Side-chain requirements of a minibinder against a GrpB family protein

This site on a GrpB family protein posed a problem of mixed chemistry: aromatic and aliphatic side chains lay among glutamates, basic residues and exposed backbone. A binder had to cover the nonpolar surface without stranding the polar groups around it.

Target sequence: MKFLSPDKYQQHCNARFDYYLIQVGRLLPTARVEHVGSSSIPGTISKGDLDILVGVEAHELEASVRVLLTLGFQEKKNTLRTRELCMLESTSEDVAFQVVAIGSEFECFLGFRDRLRAFPDLVIQYNELKKSCEGLSHDEYREKKSTFIEHVLTQALIG

Starting 65-residue binder: MSAEELAERLRREMRKLRRARRRRRRRRRRRDDDDDDDDDEEIDRRLRAVIRAFAKLLTRVFDFG

This is the structural model for those sequences.
Amino acid sequence: MKFLSPDKYQQHCNARFDYYLIQVGRLLPTARVEHVGSSSIPGTISKGDLDILVGVEAHELEASVRVLLTLGFQEKKNTLRTRELCMLESTSEDVAFQVVAIGSEFECFLGFRDRLRAFPDLVIQYNELKKSCEGLSHDEYREKKSTFIEHVLTQALIG
Amino acid sequence: MSAEELAERLRREMRKLRRARRRRRRRRRRRDDDDDDDDDEEIDRRLRAVIRAFAKLLTRVFDFG
Repeated sequence: MKFLSPDKYQQHCNARFDYYLIQVGRLLPTARVEHVGSSSIPGTISKGDLDILVGVEAHELEASVRVLLTLGFQEKKNTLRTRELCMLESTSEDVAFQVVAIGSEFECFLGFRDRLRAFPDLVIQYNELKKSCEGLSHDEYREKKSTFIEHVLTQALIG
Repeated sequence: MSAEELAERLRREMRKLRRARRRRRRRRRRRDDDDDDDDDEEIDRRLRAVIRAFAKLLTRVFDFG
């Protein structure tokens, strides 16, 4: 894994998020659109990808997905797909939509983003974890991230 | 464990947590003599289980960059 410093990617990701916020807002005016993932957390090192949560009513999810495909996206292969979750990826840039049903369990990862936005020391810890994972497999990195996310969210309950 | 299995686990743990919270709310309205510490310990245990399942699902399905 190779990570970029925030000054090399976050301004570009923020500009691309603003673009998609407008495009999605035009196509799905009642959708909840959120910047998520590492690019949404100031000071975080990242591969430089952009993750966008698109929250819709559950009964509208399938139609919403079809509309979002017109922006040059396709359904991600070999990932979780349910009636309440559809992962889309751009065919031309490193951007993903997480299309989720409002009120489903798939909204919960906003809490992780919100904690890191609020506590810069957690961002420092997250960056140190990422750097320590250079040269590890994707699965090993995923395991270490899972432990960190659990730690962060458990602290939120206590504090 | 597959992403589908993790999602099912998370749903089960969230249901257990919601049930535990409803039980505590009912007992507090009735002011049962012996309930608060045991209920709070159960809710804490259920919430930690939800968080663990969520963290695993999140990293399995979403890359975070």

All structures and outcomes described here were model predictions, not experimental results. Each trial mutated the template, meaning the best design so far. Mutated residues belong to the binder, and their contact partners to the target.

1. Phe62Val and Gly65Pro altered the binder's C-terminal end, where Phe62 lay against target Leu85, Met87, Gln98 and Phe109, and Gly65 paired with the backbone of Lys47. With both in place, the binder was predicted to fall far short of the template. No reliable pose emerged; lost aromatic packing or proline's rigidity and missing amide hydrogen could have been responsible.

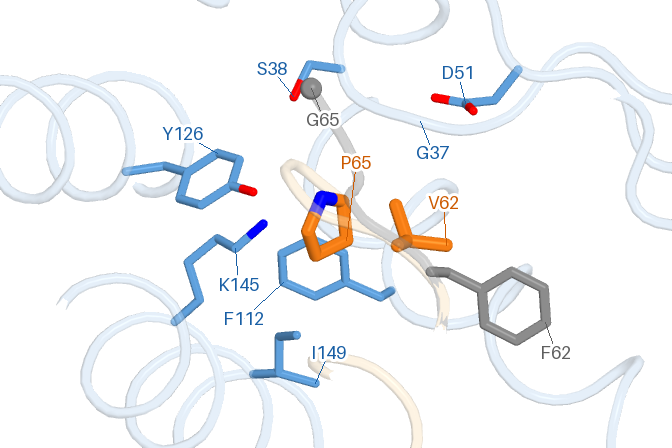
Gly65Pro and Phe62Val laid onto the template's pose, with old side chains gray, new ones orange and target residues, including Ser38, Phe112 and Lys145, blue. Here and below, any dashes link polar atoms that lie close in one sampled model; a bond that most other predictions lack is treated as absent in the text.

2. Glu4Asp, Ile51Ser, Arg60Gln and Val61Ile came next. Glu4 had touched target Leu80; Ile51, Glu150, Leu153 and Leu157; and Val61, Leu80 and Met87. Arg60 had faced the like charge of Arg142. The predicted result was a looser binder. Ser51 hydrogen-bonded to Thr154, probably a poor exchange for isoleucine's hydrophobic packing, while Ile61 traded Leu80 for Phe109.

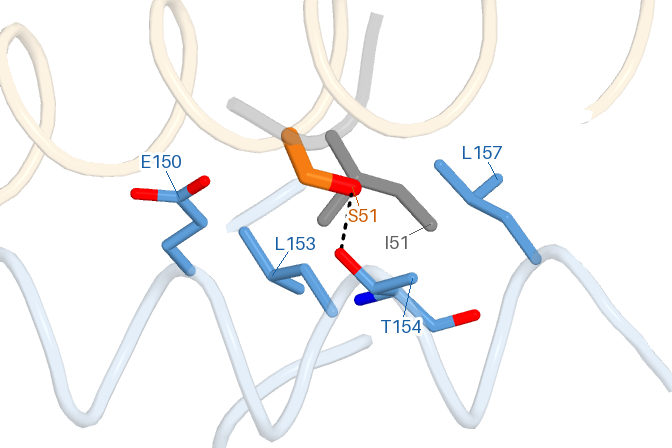
Ile51Ser beside target Glu150, Leu153, Thr154 and Leu157.

3. Met1Glu, Lys56Arg, Val61Glu and Phe62Val were combined. Met1 had no lasting partner, Lys56's backbone bonded to target Ser146, and Val61 and Phe62 covered the patch around Met87. Predicted affinity improved, and all four were carried forward. In a shifted pose, Arg56 formed a salt bridge with Glu150, Glu61 paired backbones with Leu80, and Val62 retained Met87 and Phe109. The new polar bonds plausibly outweighed the lost packing.

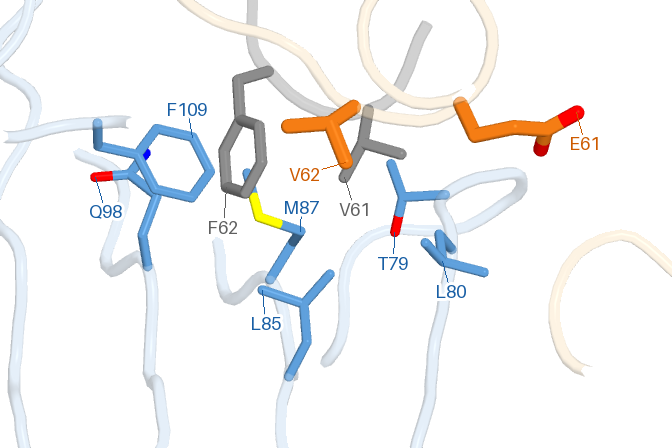
Phe62Val and Val61Glu near target Leu80, Met87 and Phe109.

4. Glu8Pro, Ala55Gly, Arg56Lys and Leu58Thr spanned both binder helices. Glu8 had grazed target Thr82 and Phe106, Ala55 met Glu150 and Leu153, Arg56 paired with Glu150, and Leu58 rested on Phe106. Given these mutations, the model expected greatly diminished binding. The binder could not be placed with confidence, perhaps because proline and glycine destabilize helices.

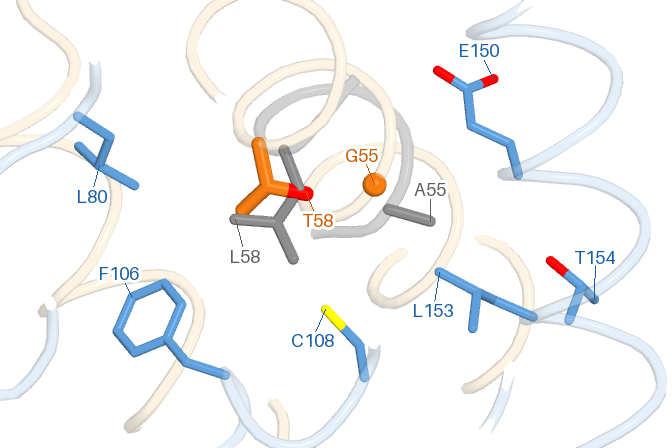
Leu58Thr and Ala55Gly near target Phe106, Glu150 and Leu153.

5. Glu4Asn, Ala7Glu, Arg21Ser and Phe54Lys were introduced. Glu4 had contacted target Thr82; Ala7, Leu80; Arg21, the backbone of Ile158 and Gly159; and Phe54, Glu105, Phe106 and Leu157. The prediction placed this variant far below the template. Its pose was uncertain, but charges at the formerly nonpolar positions 7 and 54 may have been costly to bury.

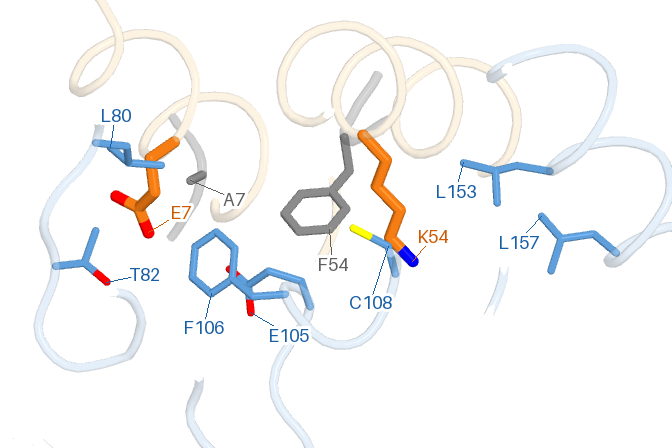
Phe54Lys and Ala7Glu near target Leu80, Phe106 and Leu157.

6. Ser2Thr, Arg11Lys, Phe54Trp and Glu61His followed. Ser2 had been free, Arg11 bridged to target Glu84 and Glu105, Phe54 lay on Glu105, Phe106 and Leu157, and Glu61 held Leu80. With these in place, the modelled binder greatly underperformed the template. The pose moved: Trp54 met Cys108 and Leu153, Lys11 lost the Glu105 salt bridge, and His61 kept only the backbone bond. The rearrangement as a whole may have been the cost.

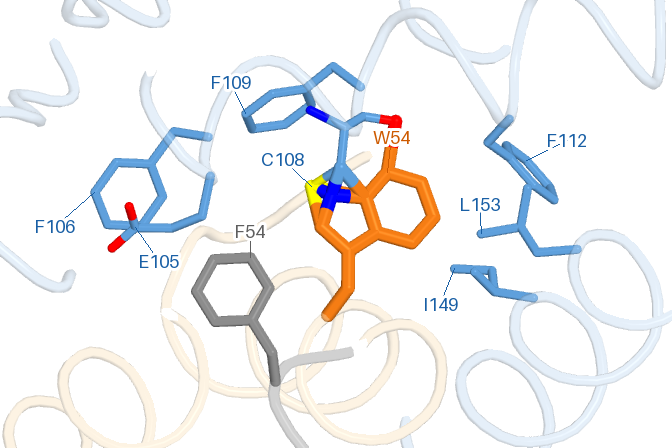
Phe54Trp among target Phe106, Cys108 and Leu153.

7. Ala3Trp, Arg48Leu, Ala55Glu and Glu61Phe were tried together. Ala3 had skimmed target Leu80, Arg48 touched Ile158, Ala55 sat against Glu150 and Leu153, and Glu61 bonded to Leu80. By prediction, they made a much looser binder. No dependable pose was found; repulsion between the new Glu55 and target Glu150 was one plausible cause.

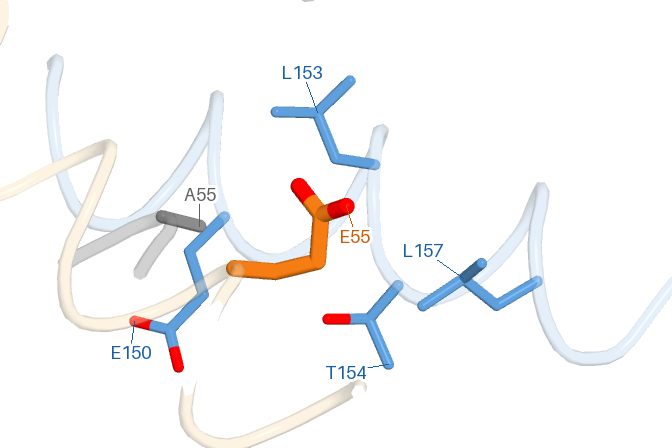
Ala55Glu beside target Glu150, Leu153 and Thr154.

8. Arg11Tyr, Arg18Tyr, Glu61Phe and Phe64Tyr each installed an aromatic residue. Arg11 had paired with target Glu84 and Glu105, Arg18 and Glu61 bonded to the backbones of Leu157 and Leu80 respectively, and Phe64 nestled among Cys108, Phe109, Phe112, Ile149 and Leu153. Computed affinity worsened sharply. The new contacts were unresolved, though a hydroxyl at position 64 may have suited that nonpolar pocket poorly.

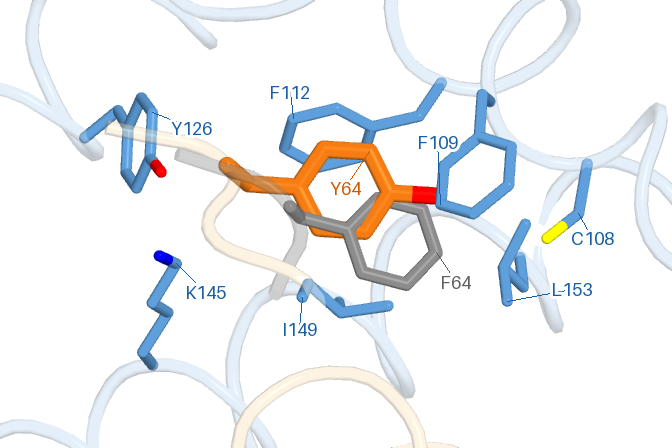
Phe64Tyr among target Phe109, Phe112, Ile149 and Leu153.

9. Ala7Glu, Arg18Val, Arg52Thr and Glu61Lys each changed a charge. Ala7 and Glu61 had contacted target Leu80, Arg18 reached the Leu157 backbone, and Arg52 paired with Glu150. The model expected severely diminished binding. It offered no trustworthy pose. Ala7Glu had also appeared in trial 5, suggesting, without isolating the effect, that Leu80 disfavored a carboxylate at that position.

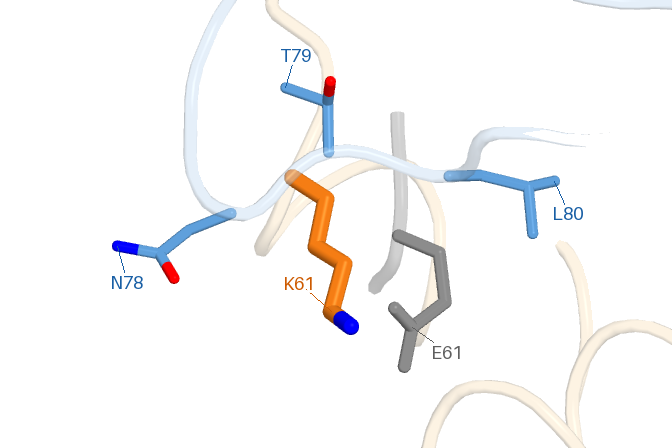
Glu61Lys beside target Asn78, Thr79 and Leu80.

10. Glu4Ile, Glu8Phe, Arg48Met and Ala55Gln were made. Glu4 and, faintly, Glu8 had touched target Thr82; Arg48 lay on Ile158, and Ala55 on Glu150 and Leu153. Modelling put the variant far below the template. Ile4 only brushed Leu80, Phe8 found no stable partner, Met48 moved to Leu157, and Gln55 kept Leu153 alone. The added nonpolar surface apparently bought little packing, and glutamine may have been too large.

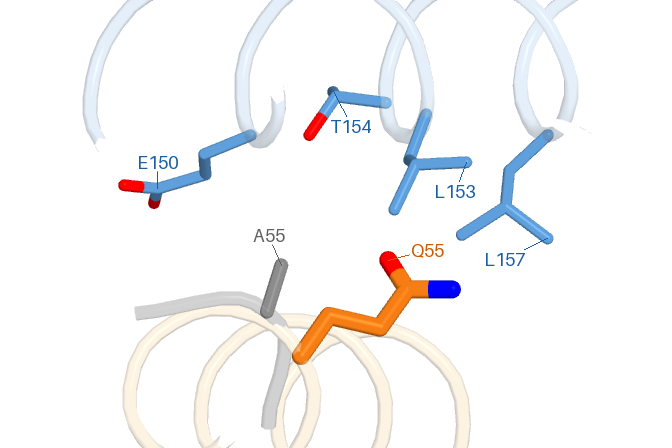
Ala55Gln beside target Glu150, Leu153 and Leu157.

11. Arg11Ala and Thr59Val replaced an arginine paired with target Glu84 and Glu105 and a threonine resting on Ser146 and Ile149. With both in place, the binder was predicted to outbind the template, and succeeded it. Ala11 still touched Glu105, while Val59 kept threonine's partners and added Glu150. Exchanging a hydroxyl for a methyl probably suited Ile149, and the Arg11 salt bridges seemed dispensable.

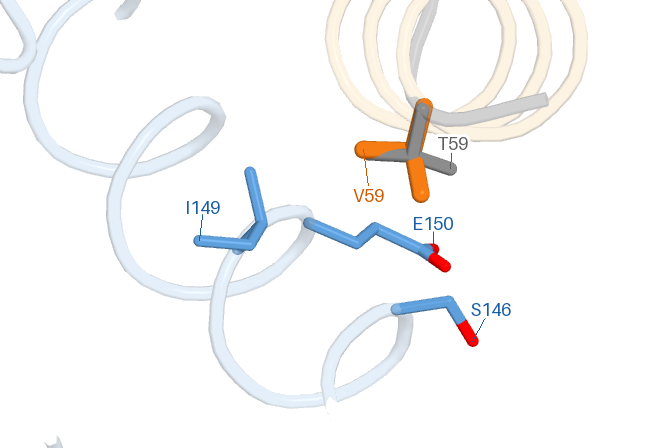
Thr59Val against target Ser146, Ile149 and Glu150.

12. Met14Leu, Arg15Trp, Arg31Gly and Phe54Trp came next. Met14 and Phe54 had both touched target Glu105 and Leu157, with Phe54 also on Phe106; Arg15 grazed Glu84 and Glu105, and Arg31 was free. The set was predicted to make a tighter binder and was retained. Leu14 and Trp54 released Leu157 but kept their other partners, while Trp15 and Gly31 made no lasting contact. Elsewhere, binder Asp63 and the Arg60 backbone engaged Arg142, which may have helped; the mutated residues' own contacts did not explain the gain.

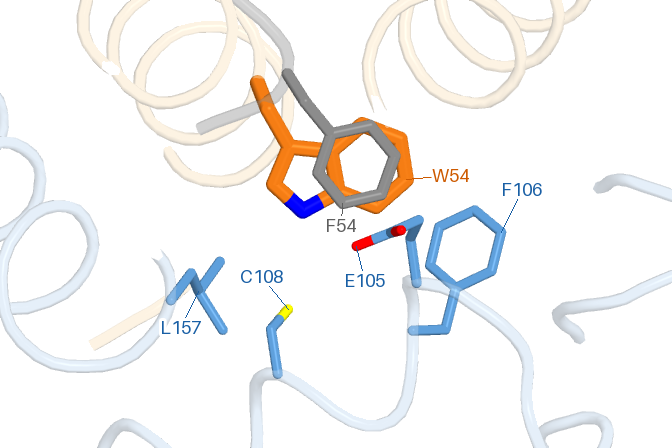
Phe54Trp beside target Glu105, Phe106, Cys108 and Leu157.

13. Trp54Phe and Val62Phe restored two starting residues. Trp54 had covered target Glu105 and Phe106, and Val62 had covered Leu80 and Met87. Predicted affinity worsened. Phe54 regained Leu157 and Phe62 added Leu85 and Phe109, but binder Glu61 lost its backbone pairing with Leu80. The ring at position 62 may have gained packing at that bond's expense.

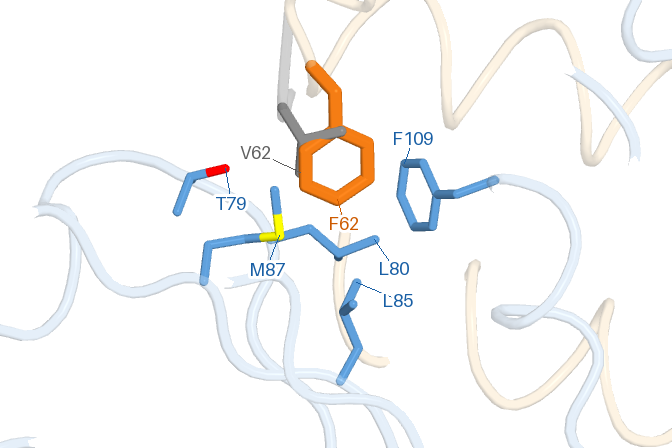
Val62Phe among target Leu80, Leu85, Met87 and Phe109.

14. Arg21Leu, Trp54Phe, Leu58Phe and Gly65Met were combined. Arg21 had bonded to the target Ile158 backbone, Trp54 and Leu58 shared Phe106, and Gly65's backbone bonded to Tyr126 and Lys145. Given these, the model expected far weaker binding. No pose was convincing; larger residues at positions 58 and 65 may have crowded the interface.

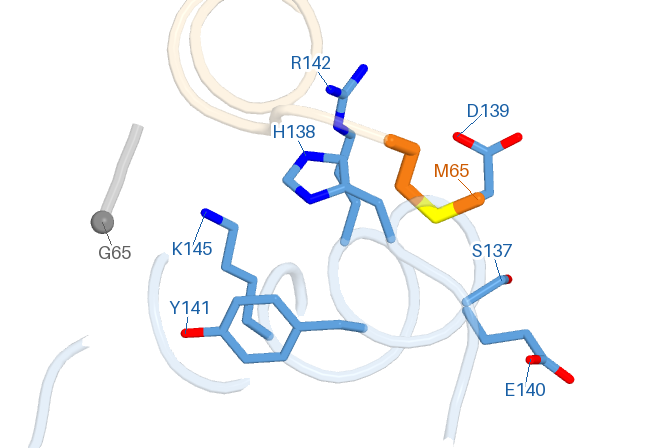
Gly65Met laid onto the template's pose, near target His138, Tyr141, Arg142 and Lys145.

15. Ala3Arg, Leu14Ile, Arg60Tyr and Phe64Leu followed. Ala3 had brushed target Leu80, Leu14 touched Glu105, Arg60's backbone bonded to Arg142, and Phe64 filled the pocket by Phe112. The prediction ranked the variant far below the template. Arg3, Ile14 and Tyr60 lay against the same partners, but Leu64 relocated to Gly37, Ser38, Asp51 and Gln98, keeping only Phe109. Vacating the pocket probably mattered, as may the lost backbone pairing of binder Glu61 with Leu80.

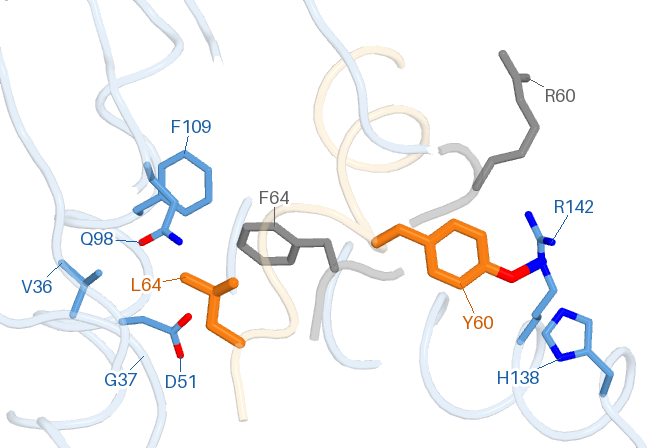
Phe64Leu and Arg60Tyr, with the old binder laid onto the new pose, near target Gly37, Gln98, Phe109 and Arg142.

16. Ala11Lys, Arg21Tyr, Arg52Asn and Val59Glu were introduced. Ala11 had lightly touched target Glu105, and Arg52 Glu150 and Thr154; Arg21 bonded to Ile158, and Val59 sat among Arg142, Lys145, Ser146 and Ile149. With these in place, the modelled binder trailed the template by a wide margin. Its position was unresolved. Despite the basic neighbors, burying Glu59 against Ile149 was probably unfavorable.

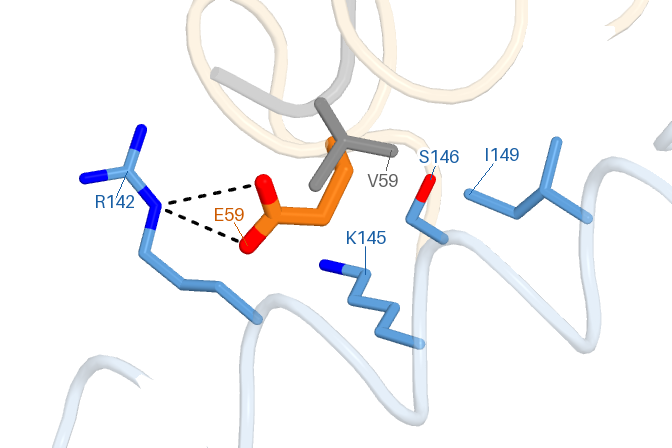
Val59Glu among target Arg142, Lys145, Ser146 and Ile149.

17. Arg21Tyr, Arg25His, Arg60Ala and Val62Leu were tried. Arg21 and Arg60 had hydrogen-bonded to target Ile158 and Arg142 respectively, Arg25 was free, and Val62 touched Leu80 and Met87. The binder was predicted to be neither appreciably tighter nor looser, and the template stayed. Tyr21 leaned on Ile158, His25 remained free, Ala60 scarcely reached Arg142, and Leu62 added Leu85. Extra packing may have offset the lost hydrogen bonds.

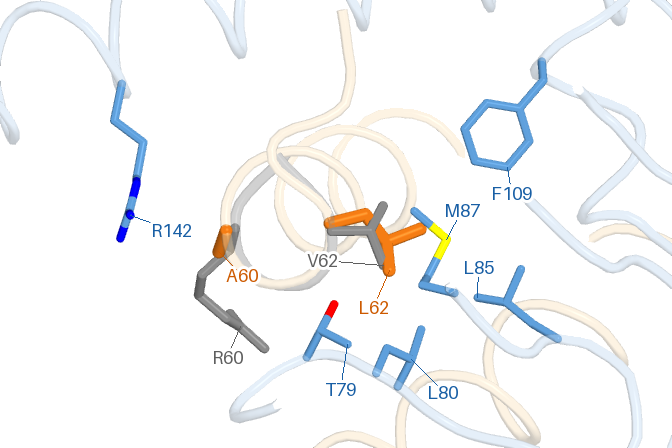
Val62Leu and Arg60Ala near target Leu80, Leu85, Met87 and Arg142.

18. Asp44Lys, Arg56Asn, Val59Met and Arg60His all lay in the binder's second helix. Asp44 had grazed target Ile158, Arg56 paired with Glu150, and Val59 and Arg60 both met Arg142. Predicted affinity fell steeply. With no secure pose, the cause remained uncertain, but asparagine could not preserve the salt bridge and methionine may have overfilled valine's space.

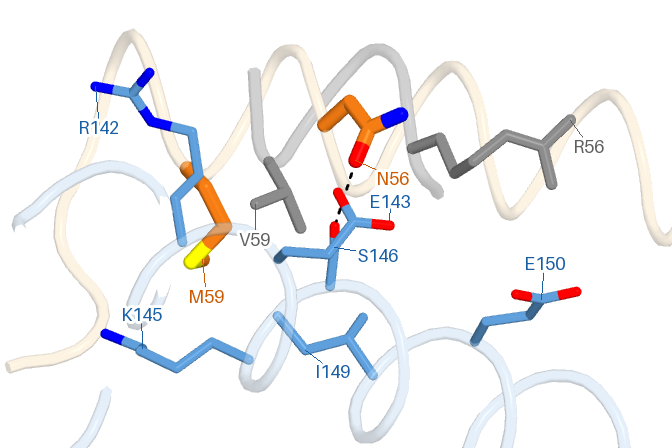
Val59Met and Arg56Asn near target Arg142, Ile149 and Glu150.

19. Ala3Trp, Ile51Leu, Val59Tyr and Arg60Trp were combined. Ala3 had skimmed target Leu80; Ile51 lay among Leu153, Thr154, Leu157 and Ile158; and Val59 and Arg60 adjoined Arg142. Modelling placed the variant far below the template. It could not be positioned reliably, possibly because large rings at positions 59 and 60 held the binder off the target helix.

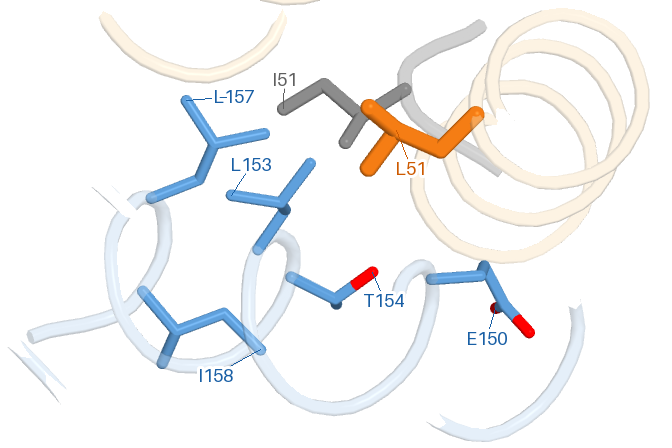
Ile51Leu among target Leu153, Thr154, Leu157 and Ile158.

The best design was that of trial 12, which also carried the mutations of trials 3 and 11 and was predicted to bind far better than the start.

Final sequence: ESAEELAERLARELWKLRRARRRRRRRRRRGDDDDDDDDDEEIDRRLRAVIRAWARLLVREVDFG

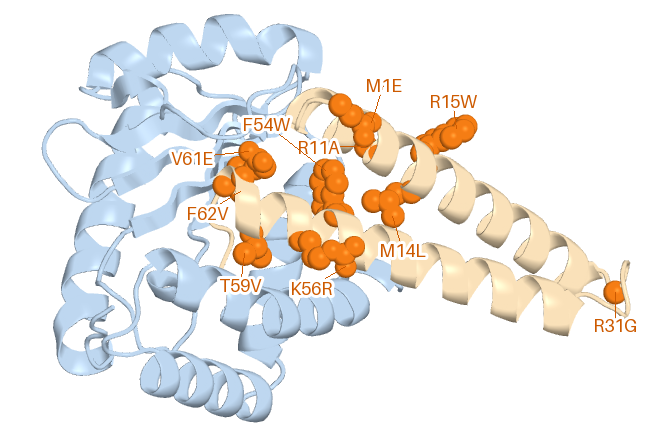
The final complex, with the target pale blue, the binder pale orange and side chains that differ from the start as orange spheres.

The predictions favored an interface carried by the binder's second helix and tail, although no mutation was tested alone. Ile51, a small Ala55 and a compact, nonpolar Val59 lined the target helix running from Arg142 to Ile158. Binder Trp54 and Leu58 covered target Phe106, a medium aliphatic residue at position 62 met Leu80 and Met87, and Phe64 filled the pocket around Phe109 and Phe112. Polar bonds framed this core: binder Arg56 to Glu150, Asp63 to Arg142 and Lys145, the Glu61 backbone to Leu80, and the Gly65 backbone to Tyr126 and Lys145. The predictions disfavored variants with proline or glycine in the helices, charge at positions 7 or 54, serine at 51, larger residues at 55 or 59, or replacements for Phe64 and Gly65.